User: The target is snaclec 5-like, from Euacanthomorphacea: MNDSAPPLILIRENKTWAEALDYCRENYNDLVSVYDRHIQGWAAEKAKLADSPYVWLGIRYTCTMGFWFWVGGQQPCYENWAQGKGTGDCEMSGAMERAGDSQWFSLSDAQRLNFICSNNTNVD

The starting nanobody, numbered sequentially along its chain, is: QVQLQESGGGTVQPGGSLKLSCSAAPERTYRIEDFGWFRQAPGQEREFVAGIIVVIGVTYYADSVKGRFTISRDNAMNAVYLQMNSVKAEDTAVYYCAAVEYGRGDLKPENVSYWGQGTQVTVSS

Structure prediction before any mutation:
Amino acid sequence: MNDSAPPLILIRENKTWAEALDYCRENYNDLVSVYDRHIQGWAAEKAKLADSPYVWLGIRYTCTMGFWFWVGGQQPCYENWAQGKGTGDCEMSGAMERAGDSQWFSLSDAQRLNFICSNNTNVD
Amino acid sequence: QVQLQESGGGTVQPGGSLKLSCSAAPERTYRIEDFGWFRQAPGQEREFVAGIIVVIGVTYYADSVKGRFTISRDNAMNAVYLQMNSVKAEDTAVYYCAAVEYGRGDLKPENVSYWGQGTQVTVSS
Repeated sequence: MNDSAPPLILIRENKTWAEALDYCRENYNDLVSVYDRHIQGWAAEKAKLADSPYVWLGIRYTCTMGFWFWVGGQQPCYENWAQGKGTGDCEMSGAMERAGDSQWFSLSDAQRLNFICSNNTNVD
Repeated sequence: QVQLQESGGGTVQPGGSLKLSCSAAPERTYRIEDFGWFRQAPGQEREFVAGIIVVIGVTYYADSVKGRFTISRDNAMNAVYLQMNSVKAEDTAVYYCAAVEYGRGDLKPENVSYWGQGTQVTVSS
């Protein structure tokens, strides 16, 4: 076990994005924020074990303001969208593909997918 | 279940200031994506006034109130405020606090998950 590994937990239950967010916030800390390359690597390893073709991430599009944000509040400097797949629209959130290069896709909130929770309090 | 309760309404002179408050019951407020304020004058539809994206603190306003009203939030108190400056007669209305849960859409009346009871603001000489 690597002591520097983030406490990411794959939940192998299919939930809408909002239900996944509720689950992570009730049982852990939050839906995972993939704000750098290191977290991307750990999240990708968890995603490979999923039962769904994608896993929900804690990235969400605000239709009102027209940009993506992490629900954990981290700055969205790092991106790993599949080419042309980060187009935002109302009621869309980001998910990581289980297969391939573990890139992110903008998907309808209503899809029921596995998801990754973070158990990191992110206390600065 | 989120419960919203407004306070701070009253009578104010044109050009004056008034601050509205909205307290949210602390239970399950983590489900709230946006808080906001709407208002309704007699015989009119509820109209958007101001909103805030809870997690990142980004604020947005109806054109009619930009530069005069400020929405803010106290994270520790689960409270949302509307500072109304340079008020005008057309600001007379019942003001409603509103909350939208994640997955419901943007801050529009049809998407609002929870409404407060409303507080009257009257702008008169």

Advisor: Every structure here is predicted, and every outcome is computed from the modelled interface rather than measured.

User: What does mutating the binder's arginine 31 to tyrosine do?

Advisor: It ranks far worse. In CDR1, Arg31 forms salt bridges with the target's Asp22 and Glu26. With tyrosine, the binder has no reliable placement, probably because a neutral ring cannot replace that charge pairing. The starting design remains the baseline.

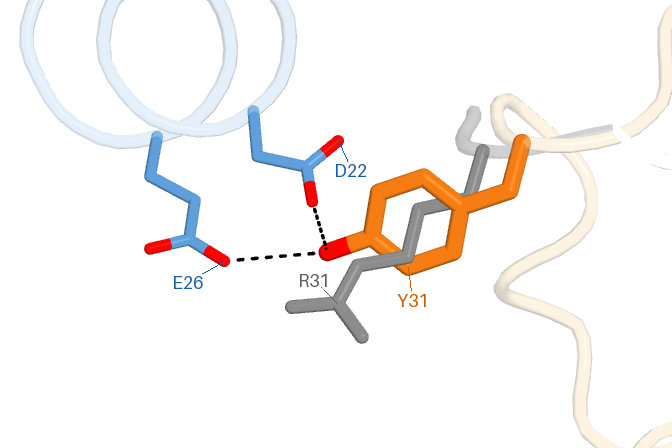
Arginine 31 to tyrosine, with the old side chain gray, the new one orange, and target residues Asp22 and Glu26 blue. Here and below, any dashes link polar atoms that lie close in one sampled model; the text counts only contacts that most of the models share.

User: And its neighbor, tyrosine 30 to serine?

Advisor: That is a predicted loss. Serine keeps the backbone hydrogen bond to target Arg25, but gives up the ring's packing against Arg25 and Glu26 and the hydrogen bond to Glu26. Binder Arg31 also loses its Glu26 salt bridge.

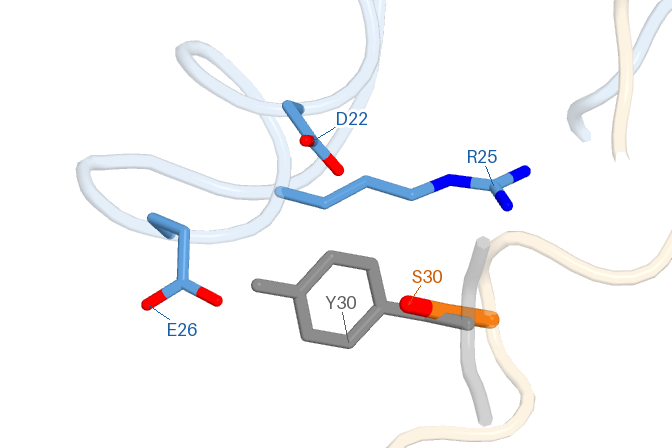
Tyrosine 30 to serine, beside target Asp22, Arg25 and Glu26.

User: What about tyrosine 102 to glutamate, in CDR3?

Advisor: The calculation strongly disfavors it. Tyr102 lies against the target's Trp17, Leu21, Arg60 and Val71, and glutamate leaves the complex uncertain. A charge probably suits this largely hydrophobic patch poorly.

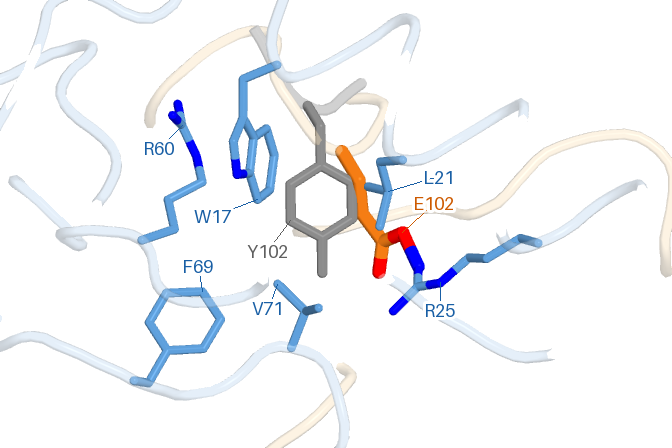
Tyrosine 102 to glutamate, among target Trp17, Leu21, Arg60 and Val71.

User: Suppose a candidate combines tyrosine 30 to serine with isoleucine 56 to tyrosine.

Advisor: The predicted loss is large, and no dependable arrangement emerges. In the baseline, CDR2's Ile56 rests on target Phe67 and Phe69. The serine alone costs less, so the bulkier residue at 56 probably adds to the damage.

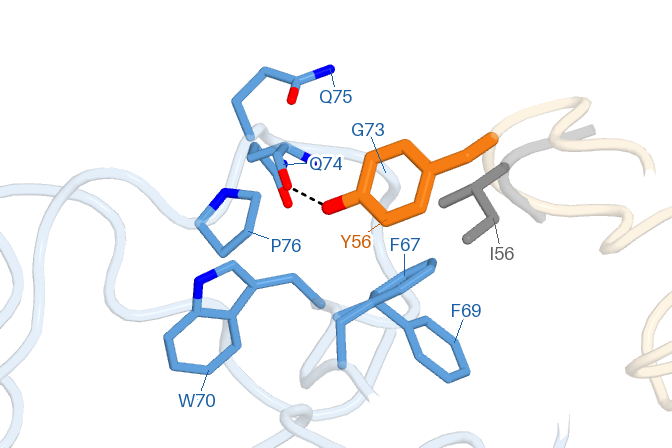
Isoleucine 56 to tyrosine, near target Phe67, Phe69 and Gly73.

User: How does glycine 105 to asparagine fare?

Advisor: It ranks better and becomes the baseline. This CDR3 glycine has no consistent contact, whereas asparagine hydrogen-bonds to target Arg60, touches Cys63 and makes a backbone hydrogen bond to Thr64. A small polar side chain seems to fit here. Binder Val55 and Val58 also pick up target Phe69 and Phe67, respectively.

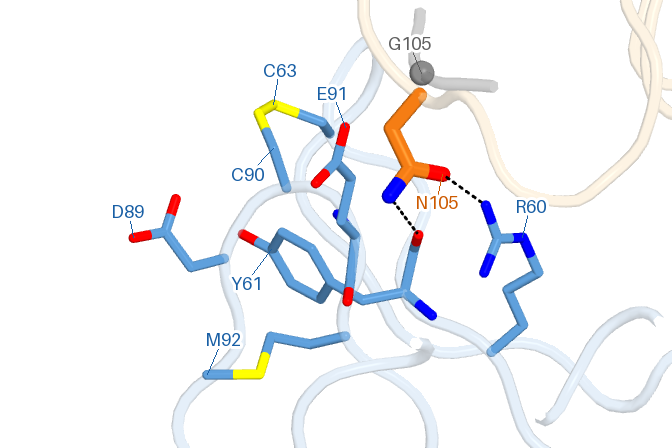
Glycine 105 to asparagine, near target Arg60, Cys63 and Cys90.

User: What happens with tyrosine 102 to leucine?

Advisor: This candidate ranks far worse. Tyrosine's patch on the target now includes Phe69, and with leucine the binder cannot be placed confidently. Hydrophobicity alone is apparently not enough.

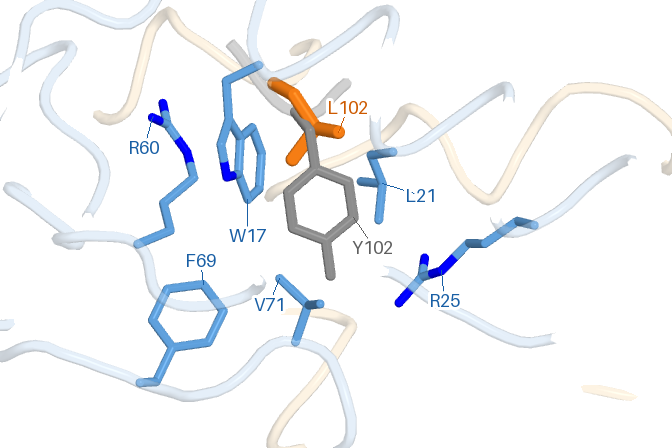
Tyrosine 102 to leucine, among target Trp17, Leu21, Phe69 and Val71.

User: And tyrosine 102 to aspartate?

Advisor: Again the predicted loss is large, with no trustworthy pose. Taken with glutamate and leucine, this suggests that the patch needs a broad aromatic ring to span it.

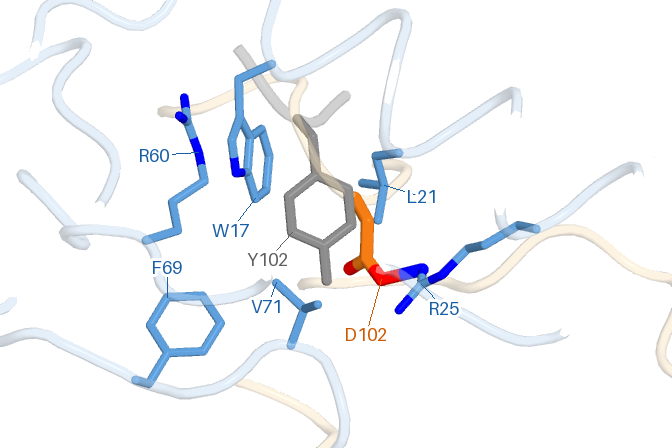
Tyrosine 102 to aspartate, among target Trp17, Leu21, Arg60 and Phe69.

User: What about isoleucine 53 to leucine together with isoleucine 56 to leucine?

Advisor: The calculation favors the pair, and both join the baseline. In CDR2, residue 53 keeps target Phe69 and trades Thr62 for Met65 and Phe67. Residue 56 keeps both phenylalanines and adds Gly73, though binder Val55 and Val58 lose target Val71 and Phe67. Leucine branches farther from the backbone and may fit these rings better, but neither mutation can be credited alone.

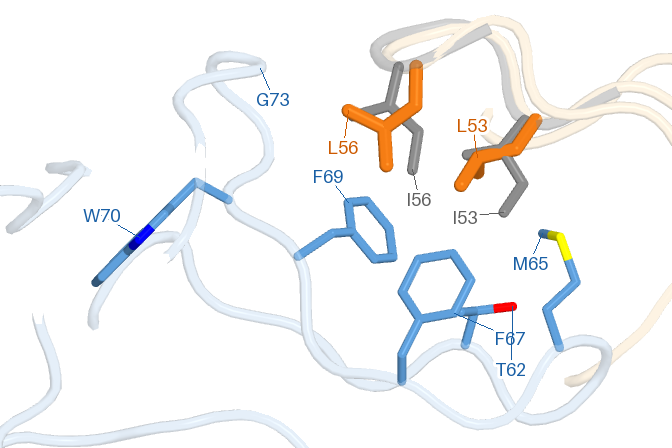
Isoleucines 53 and 56 to leucine, against target Met65, Phe67, Phe69 and Gly73.

User: And valine 55 to serine with valine 58 to tyrosine?

Advisor: Together they rank worse. Ser55 keeps target Phe69 and adds Val71, while Tyr58 keeps Met65 and adds Phe67. Binder Glu33 stops packing against target Arg60, but the contacts do not clearly explain the loss or single out either mutation.

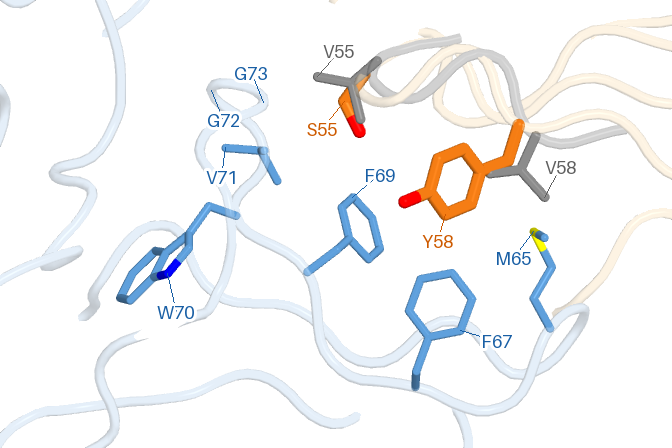
Valine 55 to serine and valine 58 to tyrosine, near target Met65, Phe67, Phe69 and Val71.

User: What does tyrosine 30 to leucine do?

Advisor: The ranking is essentially unchanged, so the baseline keeps tyrosine. Leucine retains the packing and backbone hydrogen bond with target Arg25 but loses Glu26, suggesting that this position's Glu26 contacts are dispensable.

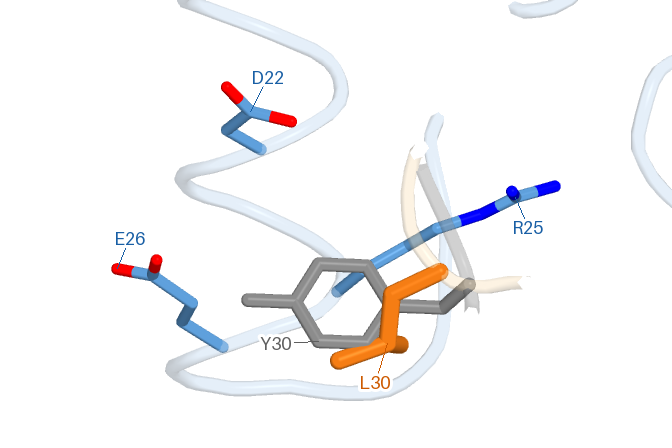
Tyrosine 30 to leucine, beside target Asp22, Arg25 and Glu26.

User: And tyrosine 30 to arginine?

Advisor: It comes out about level and is not adopted. Arginine keeps both contacts with target Arg25 and forms a salt bridge to Glu26, while binder Arg28 loses its own. Tyrosine, leucine and arginine all lean on Arg25 and serine does not, so that packing may be what counts.

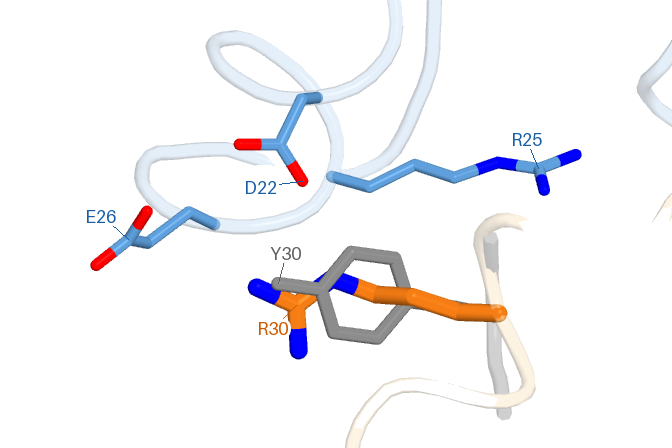
Tyrosine 30 to arginine, beside target Asp22, Arg25 and Glu26.

User: How about leucine 56 to glutamate?

Advisor: It is heavily disfavored by the calculation. Glutamate still touches target Phe67 and Phe69 but loses Gly73. The likely cost is stripping water from a carboxylate to set it against nonpolar rings.

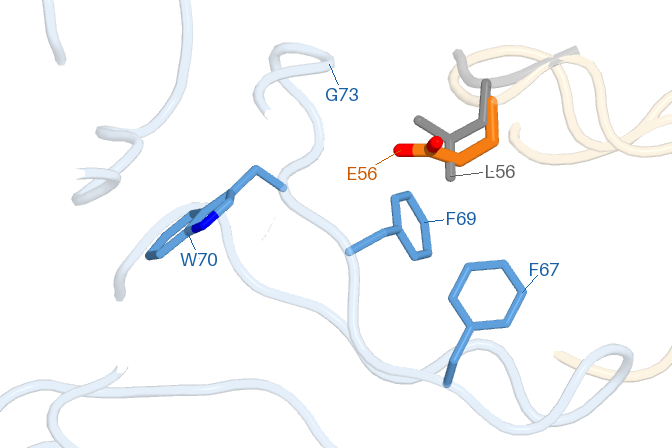
Leucine 56 to glutamate, against target Phe67, Phe69 and Gly73.

User: What comes of aspartate 106 to leucine, in CDR3?

Advisor: It brings a predicted gain and enters the baseline. Aspartate rests against target Thr64, whereas leucine makes a backbone hydrogen bond to it. Binder Glu33 leaves its salt bridge with target Arg60 to hydrogen-bond with Thr62, binder Arg104 loses its backbone bond to Arg60, and binder Arg31 reaches target Ala18. The benefit may come from this resettling more than from leucine's own side chain.

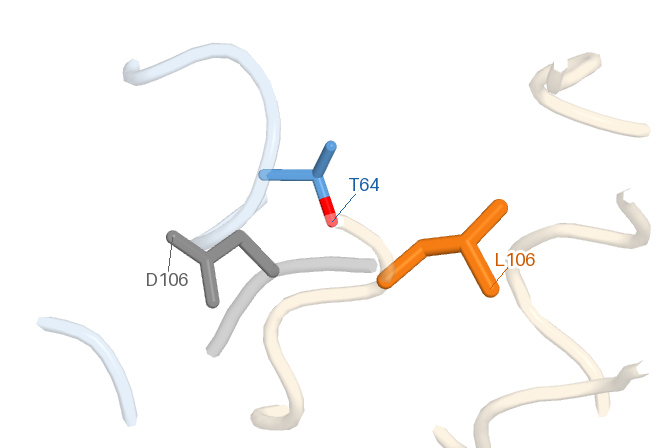
Aspartate 106 to leucine beside target Thr64, with the old binder overlaid on the new pose.

User: And leucine 53 to valine?

Advisor: That ranks far worse. Leucine sits against target Phe67 and Phe69, while valine only grazes Met65, and binder Leu56 loses target Gly73. Valine appears too short to reach the rings.

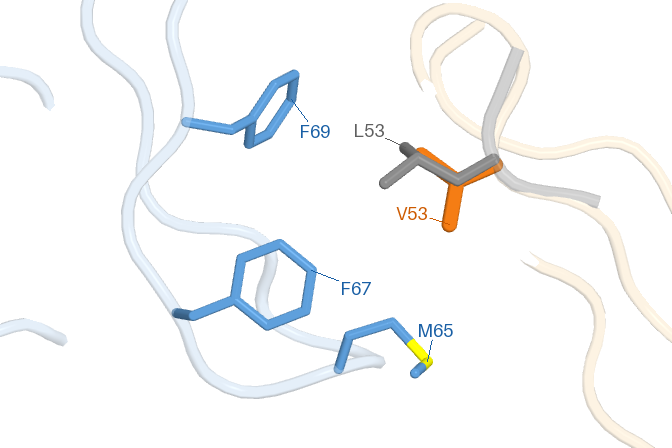
Leucine 53 to valine, near target Met65, Phe67 and Phe69.

User: What about glutamate 33 to isoleucine plus leucine 106 to methionine?

Advisor: The calculation disfavors this candidate. In CDR1, Ile33 keeps target Phe69 but loses the packing and hydrogen bond with Thr62. Met106 merely brushes target Thr64, without the backbone bond. Those missing hydrogen bonds may explain the result, though other contacts shift too and the mutations' effects cannot be separated.

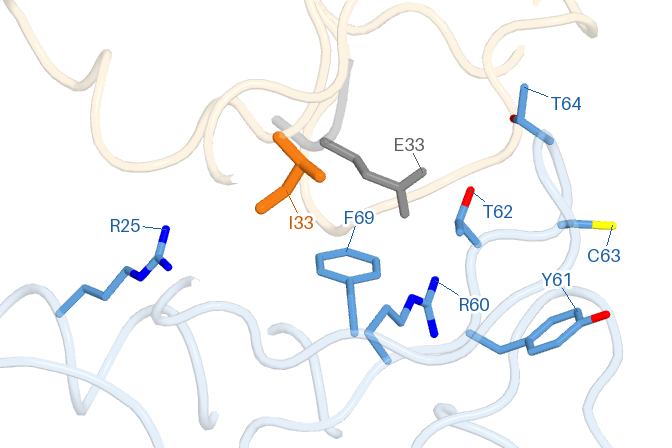
Glutamate 33 to isoleucine, near target Arg60, Thr62 and Phe69.

User: How does asparagine 105 to tryptophan do?

Advisor: It gives a large predicted loss. Asparagine tucks against target Cys63, whereas tryptophan lies on Cys90 and Glu91, and binder Glu33 returns from target Thr62 to Arg60. The large ring probably cannot fit where asparagine sits.

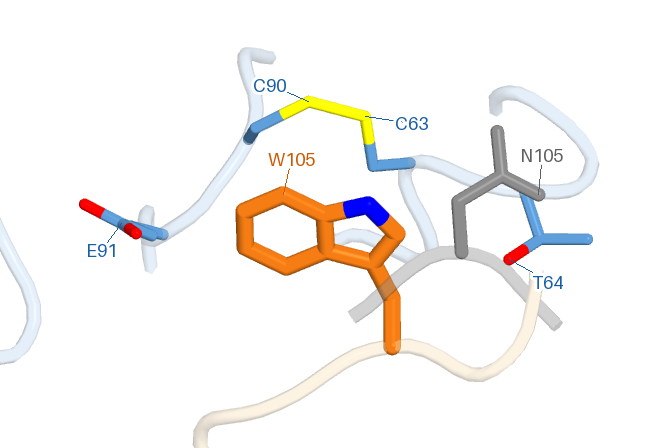
Asparagine 105 to tryptophan, near target Cys63, Thr64, Cys90 and Glu91.

User: And arginine 31 to lysine?

Advisor: Lysine ranks far worse. It preserves the salt bridge to target Asp22 but loses Ala18, while binder Glu33 and Asn105 lose target Thr62 and Cys63. Charge alone seems insufficient, and arginine's broad, flat tip may help position the binder.

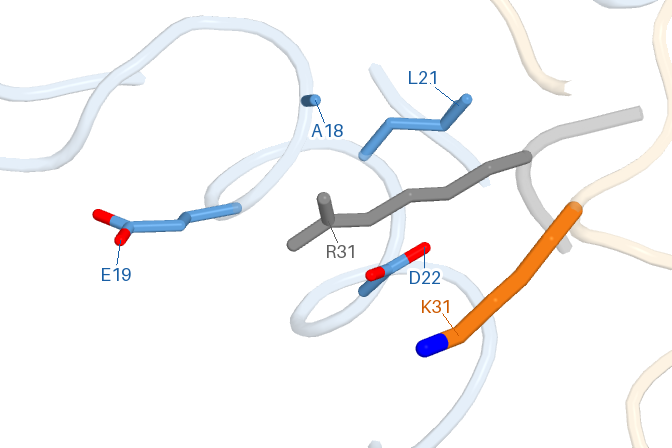
Arginine 31 to lysine, beside target Ala18 and Asp22.

User: What does arginine 31 to tyrosine do on this baseline?

Advisor: The calculation strongly disfavors it here too. Tyrosine loses target Ala18 and the salt bridge, and scarcely reaches Asp22, consistent with a need for both arginine's charge and its shape.

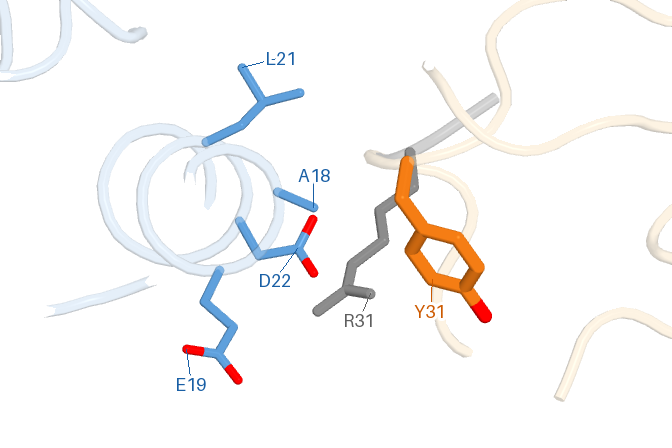
Arginine 31 to tyrosine, beside target Ala18, Glu19, Leu21 and Asp22.

User: Which candidate is best overall?

Advisor: It is the one carrying isoleucine 53 to leucine, isoleucine 56 to leucine, glycine 105 to asparagine and aspartate 106 to leucine. It ranks far better than the start, and its interface is predicted with confidence.

Its sequence is: QVQLQESGGGTVQPGGSLKLSCSAAPERTYRIEDFGWFRQAPGQEREFVAGILVVLGVTYYADSVKGRFTISRDNAMNAVYLQMNSVKAEDTAVYYCAAVEYGRNLLKPENVSYWGQGTQVTVSS

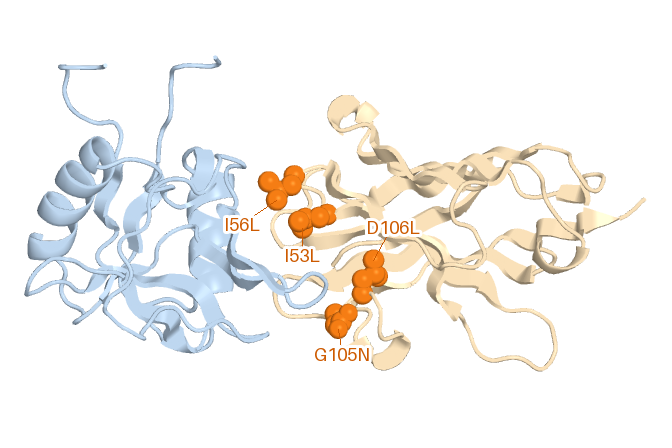
The whole final complex, with the target pale blue, the binder pale orange and the mutated side chains as orange spheres.

User: What does this target want from a binder?

Advisor: The predictions favor hydrophobic cover for the target's Phe67 and Phe69, supplied by leucines at binder positions 53 and 56, and a tyrosine at 102 spanning target Trp17, Leu21, Arg60, Phe69 and Val71. On the target's helix, they favor binder Arg31 paired with Asp22, and a residue at 30 long enough to lie against Arg25. Around these, they favor binder Glu33 bonding to target Thr62, a compact asparagine at 105 beside target Cys63, and leucine at 106 with its backbone bond to target Thr64.

They disfavor acidic residues at binder positions 56 and 102, leucine at 102, short side chains at 30 and 53, tryptophan's bulk at 105, and even lysine in place of Arg31.